Interviewer: The target is large ribosomal subunit protein bL21 from Pectobacterium carotovorum subsp. carotovorum: MYAVFQSGGKQHRVSEGQTVRLEKLDIATGEAVEFDQVLMVANGEEIKIGVPFVDGGKIKAEVVAHGRGEKVKIVKFRRRKHYRKQAGHRQWFTDVKITGISA

The starting nanobody, numbered sequentially along its chain, is: EVQLVESGGGLVQPGGSLRLSCAASGRIDERDPMGWFRQAPGKGRELVASIWSSIGITYYPDSVEGRFTISRDNAKRMVYLQMNSLRAEDTAVYYCAAFERISPGTIKSYWGQGTQVTVSS

Backbone model:
């Protein structure tokens, strides 16, 4: 059984027990969170598609960590430049453990 | 009543491209989602692309992301699947589907008859 839901403008395919990295959530570590923007739920060959979200669709999760991603190098060629290069920007993330999928 | 007819399938070599088309007849709300599914022999049906035009979202599973692109032309009542960099494991019957909310909690699905895609040397 898996679901696809939207968080932070991105879509995530998840199953119960999975940890997924999301765009930052303002929710403390250890706290429960629910997601209701569920685009689909699949259970074997049974597929429920949202129009646009699955009616009664819910993803239950627990916040397990917050952090910042690794820097992304964005400057590759700078032999004639005289200013410091921008090494990259870190984006905050929130890891959640999926504890339940219902629809 | 909605009727869906797929076309554009065929035999193609690995690394090749195909464009599938899905012609819709009847009354389709342009906001209702549509998608492409595939089924290989002896396997279950799997989603390969979906489009929720009402919220501006497309979705692809990892197996096809970056290679397949769904698009929708509401004026022509067409949905397309552009398939690039095809692999043998993409061999399947491809189905177009549309989904309509009839009432809260009740979705009616419409399916085409399918079009065969075969990727072989």
């Amino acid at each position: 059984m898996y679901a696809v839901f939207q968080s932070g403008g991105k879509q995530h395919r998840v199953s119960e027990g999975q940890t997924v990295r999301l765009e930052k959530l303002d929710i403390a570590t250890g706290e429960a969170v629910e997601f209701d923007q569920v685009l689909m739920v699949a259970n074997g060959e049974e597929i429920k598609i949202g129009v646009p979200f699955v009616d009664g669709g819910k993803i239950k999760a627990e916040v397990v960590a917050h952090g910042r991603g690794e820097k992304v190098k964005i400057v590759k060629f700078r032999r004639r430049k005289h200013y410091r290069k921008q090494a990259g920007h870190r984006q905050w993330f929130t890891d959640v453990k999926i504890t339940g999928i219902s629809a | 009543e909605v009727q869906l007819v797929e076309s554009g399938g065929g035999l193609v070599q690995p690394g090749g491209s195909l464009r599938l088309s899905c012609a819709a007849s009847g009354r389709i709300d342009e906001r209702d989602p549509m998608g492409w599914f595939r089924q290989a022999p002896g396997k279950g049906r799997e989603l390969v692309a979906s489009i929720w035009s009402s919220i501006g979202i497309t979705y692809y599973p990892d197996s096809v992301e970056g290679r397949f692109t769904i698009s929708r032309d509401n004026a022509k009542r067409m949905v397309y699947l552009q398939m690039n960099s095809l692999r043998a494991e993409d061999t399947a019957v491809y189905y177009c589907a549309a989904f309509e909310r009839i009432s809260p909690g009740t979705i009616k699905s419409y399916w085409g008859q399918g079009t065969q895609v075969t990727v072989s040397s």

Designer: Every structure and binding effect here is a computational prediction, with no experimental measurement behind it.

Interviewer: The first trial is W52H, in CDR2. The binder's W52 rests against target L39 and P52 and hydrogen-bonds to the backbone of G50 and P52. Is the variant an improvement over the parent sequence?

Designer: No, it's a predicted step backward, with no reliable binding pose. Histidine can still form hydrogen bonds, but probably lacks the reach and broad hydrophobic face of tryptophan.

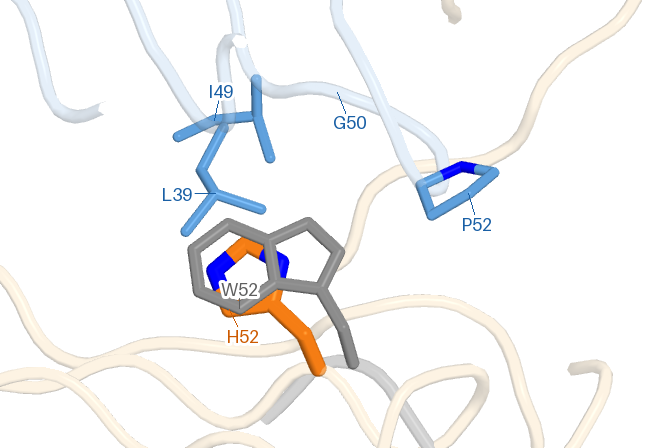
W52H near target L39, I49, G50 and P52, with the old side chain gray, the new one orange and target residues blue. In every panel, a dashed line is a polar contact in that particular model; some don't hold up in repeat predictions, and the text doesn't count them.

Interviewer: T58S changes a CDR2 threonine that only grazes target Q11. Would that make a stronger or a weaker candidate?

Designer: Neither; the prediction is equivalent, so the parent stays. Serine makes no lasting contact with the target, and the lost methyl group apparently contributes little.

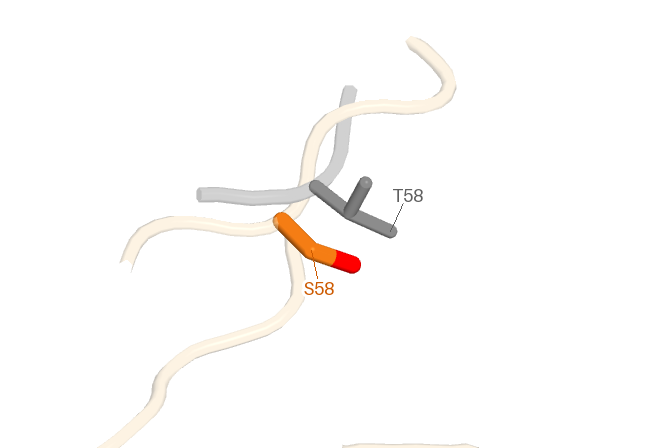
T58S, with no target residue near enough to be drawn.

Interviewer: In CDR2, I55 lies against target P52 and F53. Would an I55Y variant lose grip?

Designer: Yes, its grip is predicted to loosen, and its placement becomes uncertain. A long aromatic side chain with a polar tip may fit this nonpolar spot less well than compact isoleucine.

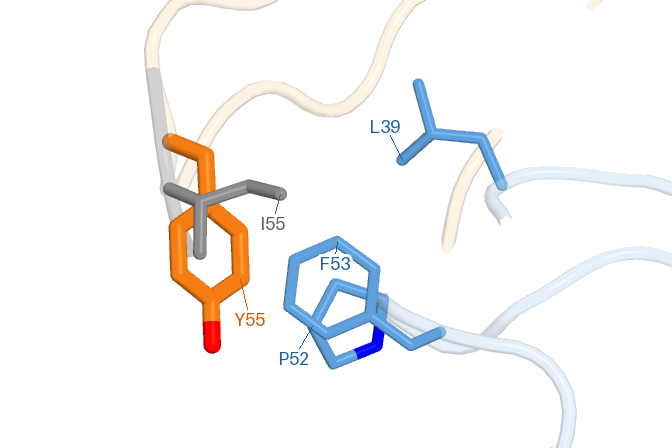
I55Y beside target L39, P52 and F53.

Interviewer: Y59, also in CDR2, touches target V4. Is Y59L affinity-enhancing, affinity-reducing or affinity-neutral?

Designer: Affinity-neutral in the prediction, so it isn't kept. Leucine touches V4 and M40, and the backbone of binder Y60 gains a hydrogen bond to target R13. Those contacts may offset the loss of the ring.

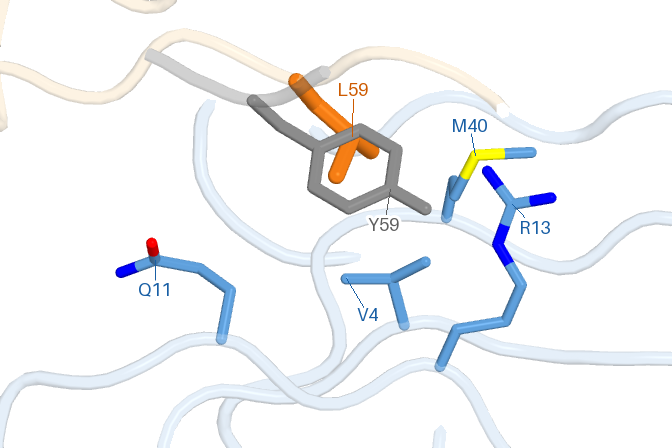
Y59L among target V4, Q11, R13 and M40.

Interviewer: W52Y+I55R changes both the tryptophan at target L39, G50 and P52 and the isoleucine at P52 and F53. Does it improve on the parent sequence?

Designer: No, it's predicted to be a large step backward, without a dependable pose. Tyrosine may not reproduce tryptophan's backbone bonding, and arginine brings charge to a greasy patch. I can't divide the blame between them.

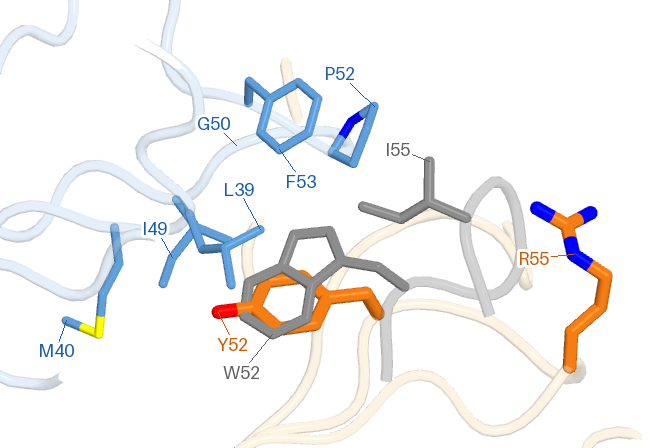
W52Y+I55R with target L39, M40, I49, G50, P52 and F53.

Interviewer: Y59F removes the hydroxyl from the tyrosine that touches target V4. Stronger candidate or weaker?

Designer: Weaker, it seems, and the model can't place it securely. The hydroxyl may matter, but leucine lacks one too and holds level, so the contacts don't fully explain this.

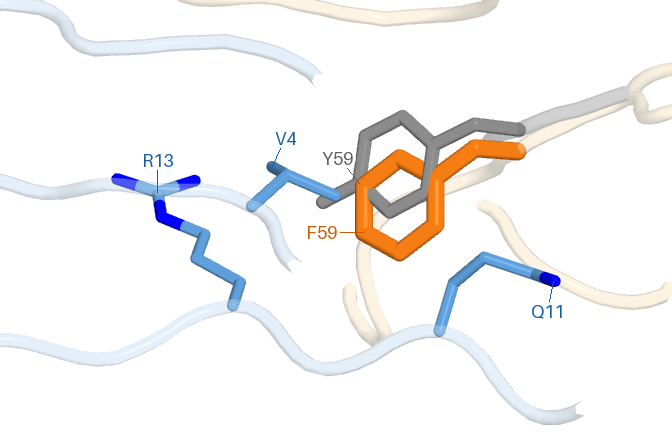
Y59F near target V4, Q11 and R13.

Interviewer: W52S+I107M replaces the tryptophan over target L39 and P52, along with a CDR3 isoleucine that contacts V51. Would it lose grip?

Designer: Yes, the predicted grip loosens, and no clear pose emerges. Serine probably leaves a gap where the large ring sits. Methionine's own effect can't be separated from that.

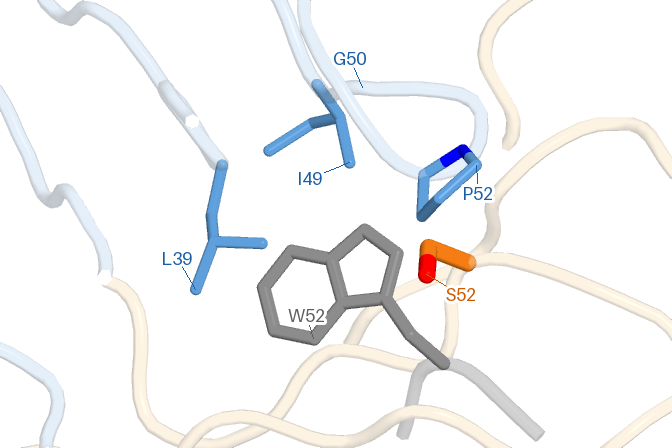
W52S, from the W52S+I107M pair, with target L39, I49, G50 and P52.

Interviewer: R101, in CDR3, touches target V51, hydrogen-bonds to the backbone of V51 and F53, and forms a salt bridge with D55. How would you categorise R101F?

Designer: As affinity-reducing in the prediction, with the pose left in doubt. Phenylalanine offers hydrophobic surface but has no side-chain donor for the backbone or the aspartate, which is the likely cost.

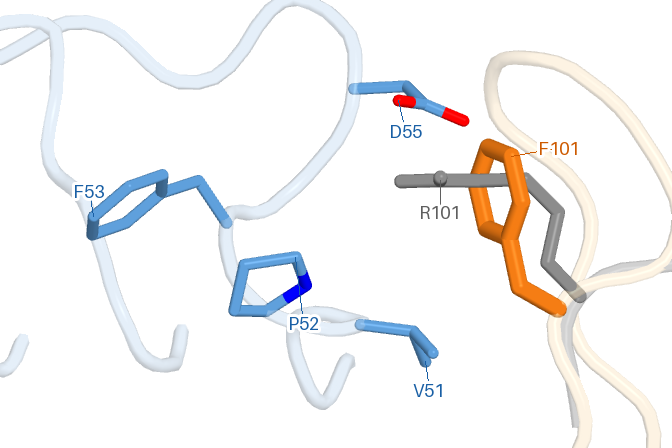
R101F laid onto the parent's pose, near target V51, P52, F53 and D55.

Interviewer: T58I+Y59T alters the CDR2 neighbours that brush target Q11 and contact V4, respectively. Is that an improvement?

Designer: No, a predicted step backward, with no trustworthy pose. Threonine at 59 may be too short to cover V4 as tyrosine or leucine does, though the isoleucine could also contribute.

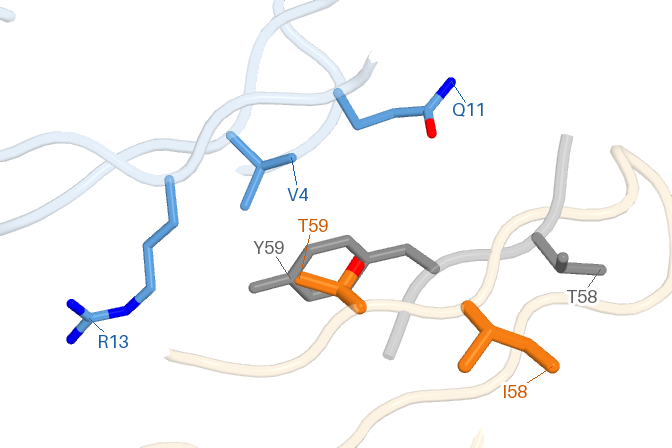
T58I+Y59T near target V4, Q11 and R13.

Interviewer: W52Y+S54Y puts two tyrosines into CDR2. The tryptophan meets target L39, G50 and P52, while the serine just skims P52. Stronger or weaker?

Designer: Much weaker, by prediction, and it finds no settled position. Losing tryptophan is a plausible cause, as in the other variants at 52, and added bulk at 54 might crowd the target loop.

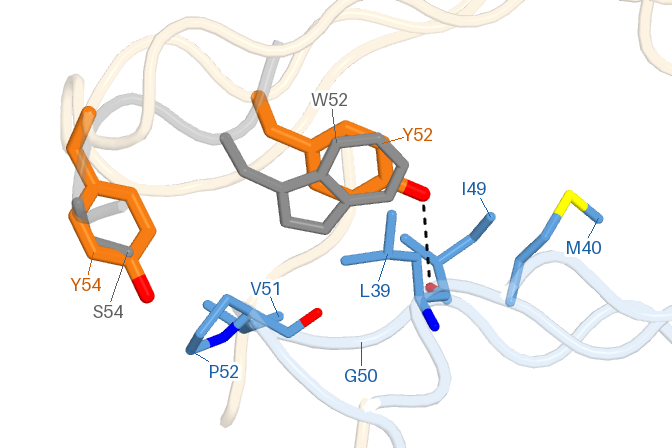
W52Y+S54Y with target L39, M40, I49, G50, V51 and P52.

Interviewer: F99L+R101I is in CDR3, where F99 leans on target I49 and R101 engages V51, F53 and D55. Would this variant lose grip?

Designer: Yes, its modelled grip loosens sharply, leaving no credible pose. Isoleucine can't make arginine's polar bonds, and leucine offers I49 less surface. Either or both could be responsible.

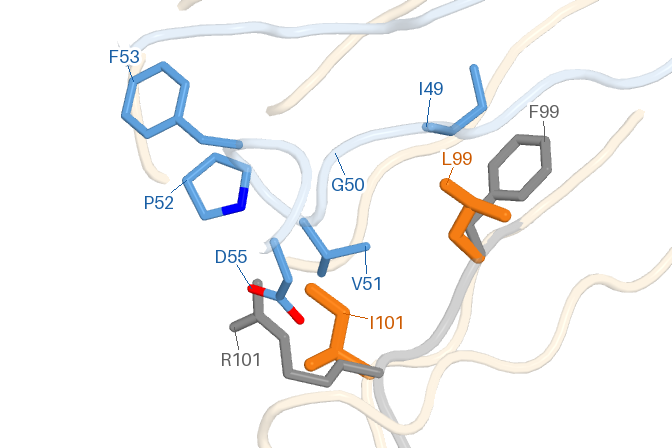
F99L+R101I laid onto the parent's pose, along target I49 to F53 and D55.

Interviewer: R101Y replaces that same arginine, with its backbone hydrogen bonds and its salt bridge to target D55. Which category does it fall in?

Designer: It's predicted to be affinity-neutral, and the parent stays. Tyrosine lies against V51 and hydrogen-bonds to D55. Since phenylalanine does worse, I infer that a donor reaching D55 matters, and that it needn't be charged.

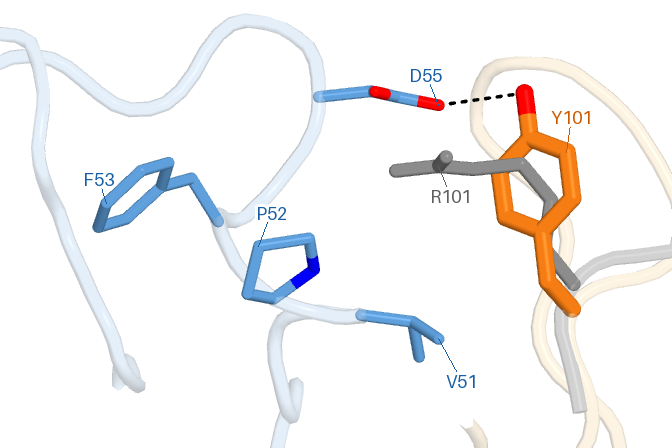
R101Y beside target V51, P52, F53 and D55.

Interviewer: I57F+F99W enlarges a CDR2 residue touching target Q11 and L39 and the CDR3 residue on I49. Is it an improvement over the parent sequence?

Designer: Yes, a large predicted improvement, and it becomes the parent sequence. F57 keeps Q11 and L39 and also reaches V4, while W99 stays on I49. Elsewhere, binder D32 now touches target V51, W52 adds M40, and I55 shifts from P52 and F53 to L39. The bigger rings probably cover the hydrophobic strands more fully, but neither substitution can be credited alone.

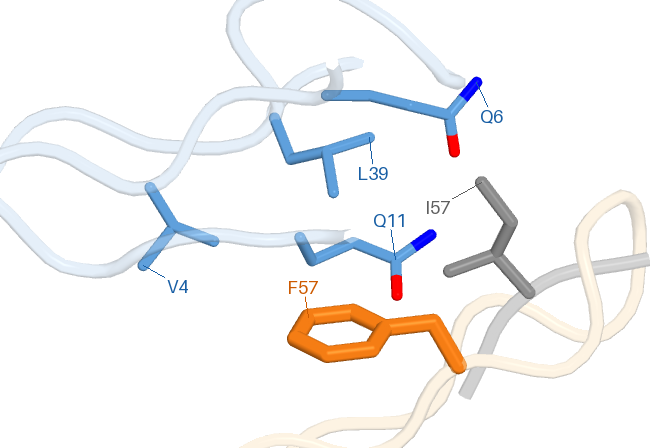
I57F, from the I57F+F99W pair, with target V4, Q6, Q11 and L39.

Interviewer: In this new parent, R101 still bonds to the target backbone at V51 and F53 and pairs with D55. Would R101T be stronger or weaker?

Designer: Far weaker, it seems, with no convincing pose. Threonine has a hydroxyl, as tyrosine does, but is presumably too short to bring it to D55.

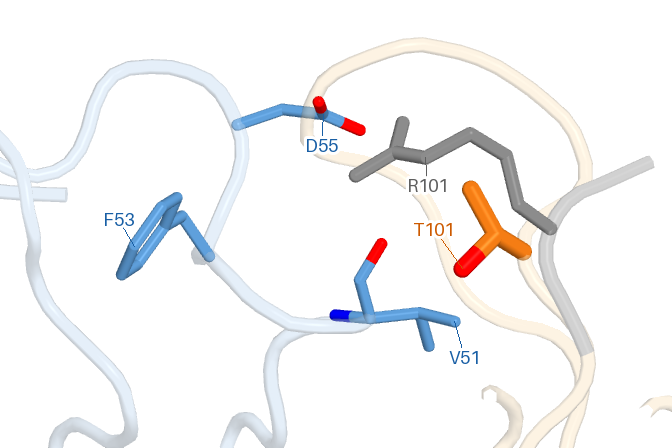
R101T laid onto the parent's pose, near target V51, F53 and D55.

Interviewer: Next is I55E+Y59R. In the current parent, I55 touches target L39, while Y59 nestles among Y2, V4, R13 and M40 and hydrogen-bonds to Y2 and R13. Would the variant lose grip?

Designer: Yes, it's expected to lose a great deal, and the pose is unresolved. Glutamate would put charge against a leucine, and arginine would face the like-charged R13. Both look unfavourable, though their effects aren't separated.

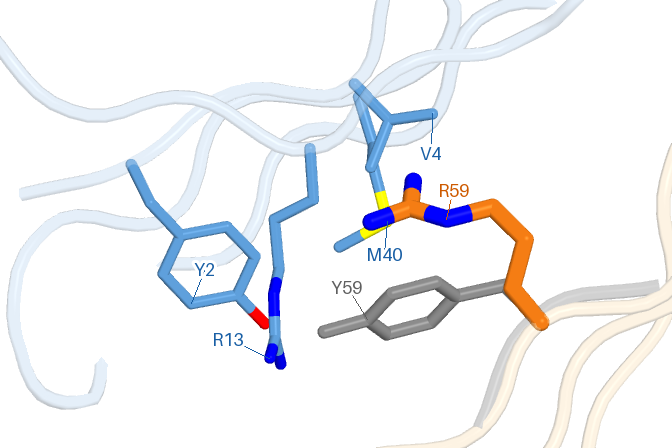
Y59R, from the I55E+Y59R pair, laid onto the parent's pose near target Y2, V4, R13 and M40.

Interviewer: Categorise F57Y+T106I. The binder's F57 contacts target V4, Q11 and L39, and T106, in CDR3, is at the fringe of D55.

Designer: Affinity-reducing, as computed. Tyrosine keeps the same partners and isoleucine still only skims D55, while binder I107 loses its contact with target G50. A hydroxyl in a largely nonpolar site or a disturbed CDR3 could be the cost, but the contacts don't settle it.

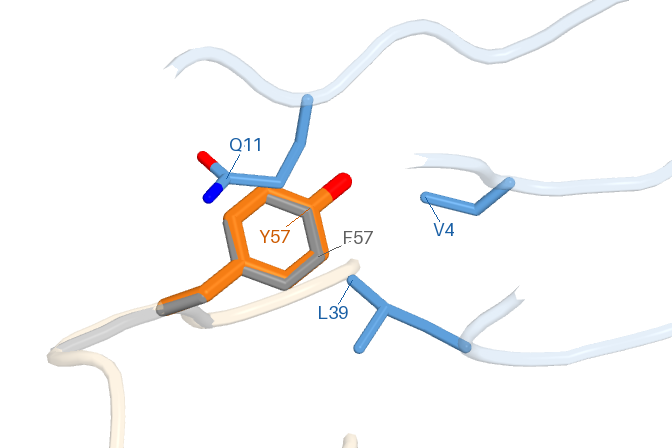
F57Y, from the F57Y+T106I pair, with target V4, Q11 and L39.

Interviewer: P33S is in CDR1, where the proline sits against target I49 and V51. Does it improve on the parent sequence?

Designer: Yes, it's a predicted improvement and is carried forward. Serine trades that packing for a hydrogen bond to the backbone of target G50. Binder D32 leaves V51, and G105 loses its backbone hydrogen bond to D55. The new bond, perhaps helped by a less constrained CDR1, seems to outweigh those losses.

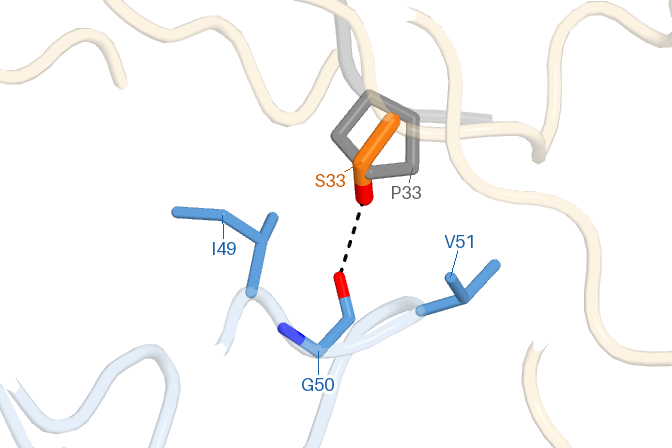
P33S beside target I49, G50 and V51.

Interviewer: F57R+Y59V replaces the ring on target V4, Q11 and L39 and the ring among Y2, V4, R13 and M40. Stronger candidate or weaker?

Designer: Much weaker in the prediction, with no stable placement. Arginine brings charge to mostly hydrophobic neighbours, and valine is short and can't make tyrosine's hydrogen bonds. Together they probably uncover much of the strand surface.

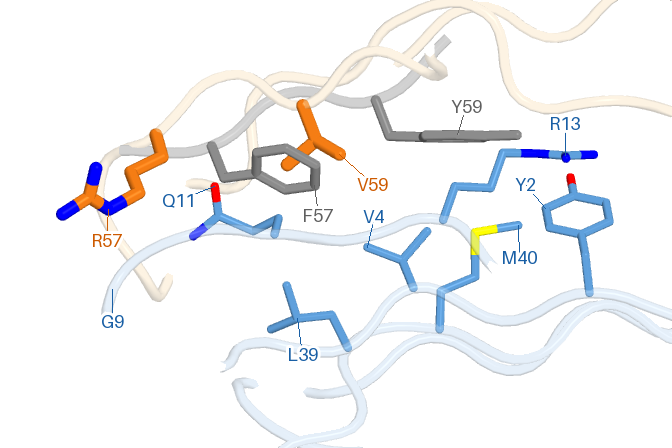
F57R+Y59V with target Y2, V4, Q11, R13, L39 and M40.

Interviewer: Which design comes out best overall?

Designer: The one carrying P33S+I57F+F99W. It's predicted to bind far better than the start, with a confidently modelled interface. Its sequence is: EVQLVESGGGLVQPGGSLRLSCAASGRIDERDSMGWFRQAPGKGRELVASIWSSIGFTYYPDSVEGRFTISRDNAKRMVYLQMNSLRAEDTAVYYCAAWERISPGTIKSYWGQGTQVTVSS

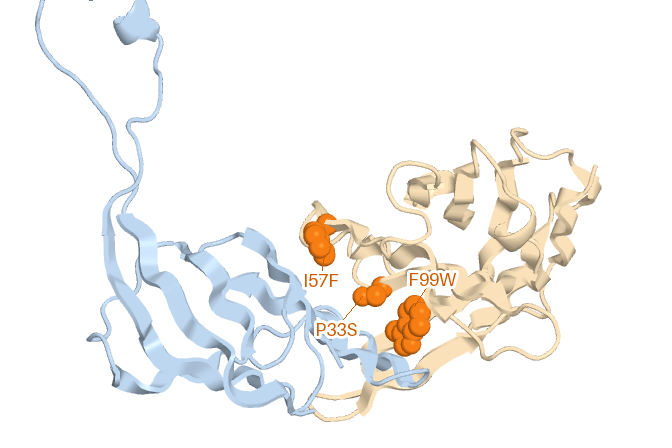
The final complex, with the target pale blue, the binder pale orange and side chains that differ from the start as orange spheres.

Interviewer: What does this target want from a binder?

Designer: The predictions favor broad hydrophobic cover on its strands, with well-placed hydrogen bonds to the loop from G50 to D55. Binder W52 does both, contacting target L39, M40, I49 and P52 and bonding to the loop backbone. Every variant replacing it does worse.

Large rings at binder 57 and 99 are favored as a pair, with phenylalanine over target V4, Q11 and L39 and tryptophan on I49. Binder I55 adds nonpolar cover at L39. Y59 bonds to target Y2 and R13, although leucine is equivalent in the starting background. From the framework, F37 and L47 meet target I47 and M40, and D62 forms a salt bridge with R13.

Along the target loop, the predictions favor serine at binder 33 for the G50 backbone, and a long donor at 101 that reaches D55: arginine, or equally tyrosine in the starting background. Binder I107 rests against that loop, and the backbone of T106 bonds to D55.

They argue against shrinking W52, or making 101 short or purely hydrophobic. Charged residues at binder 55, 57 or 59, and short ones at 59, also look unfavourable, though that evidence comes only from paired substitutions.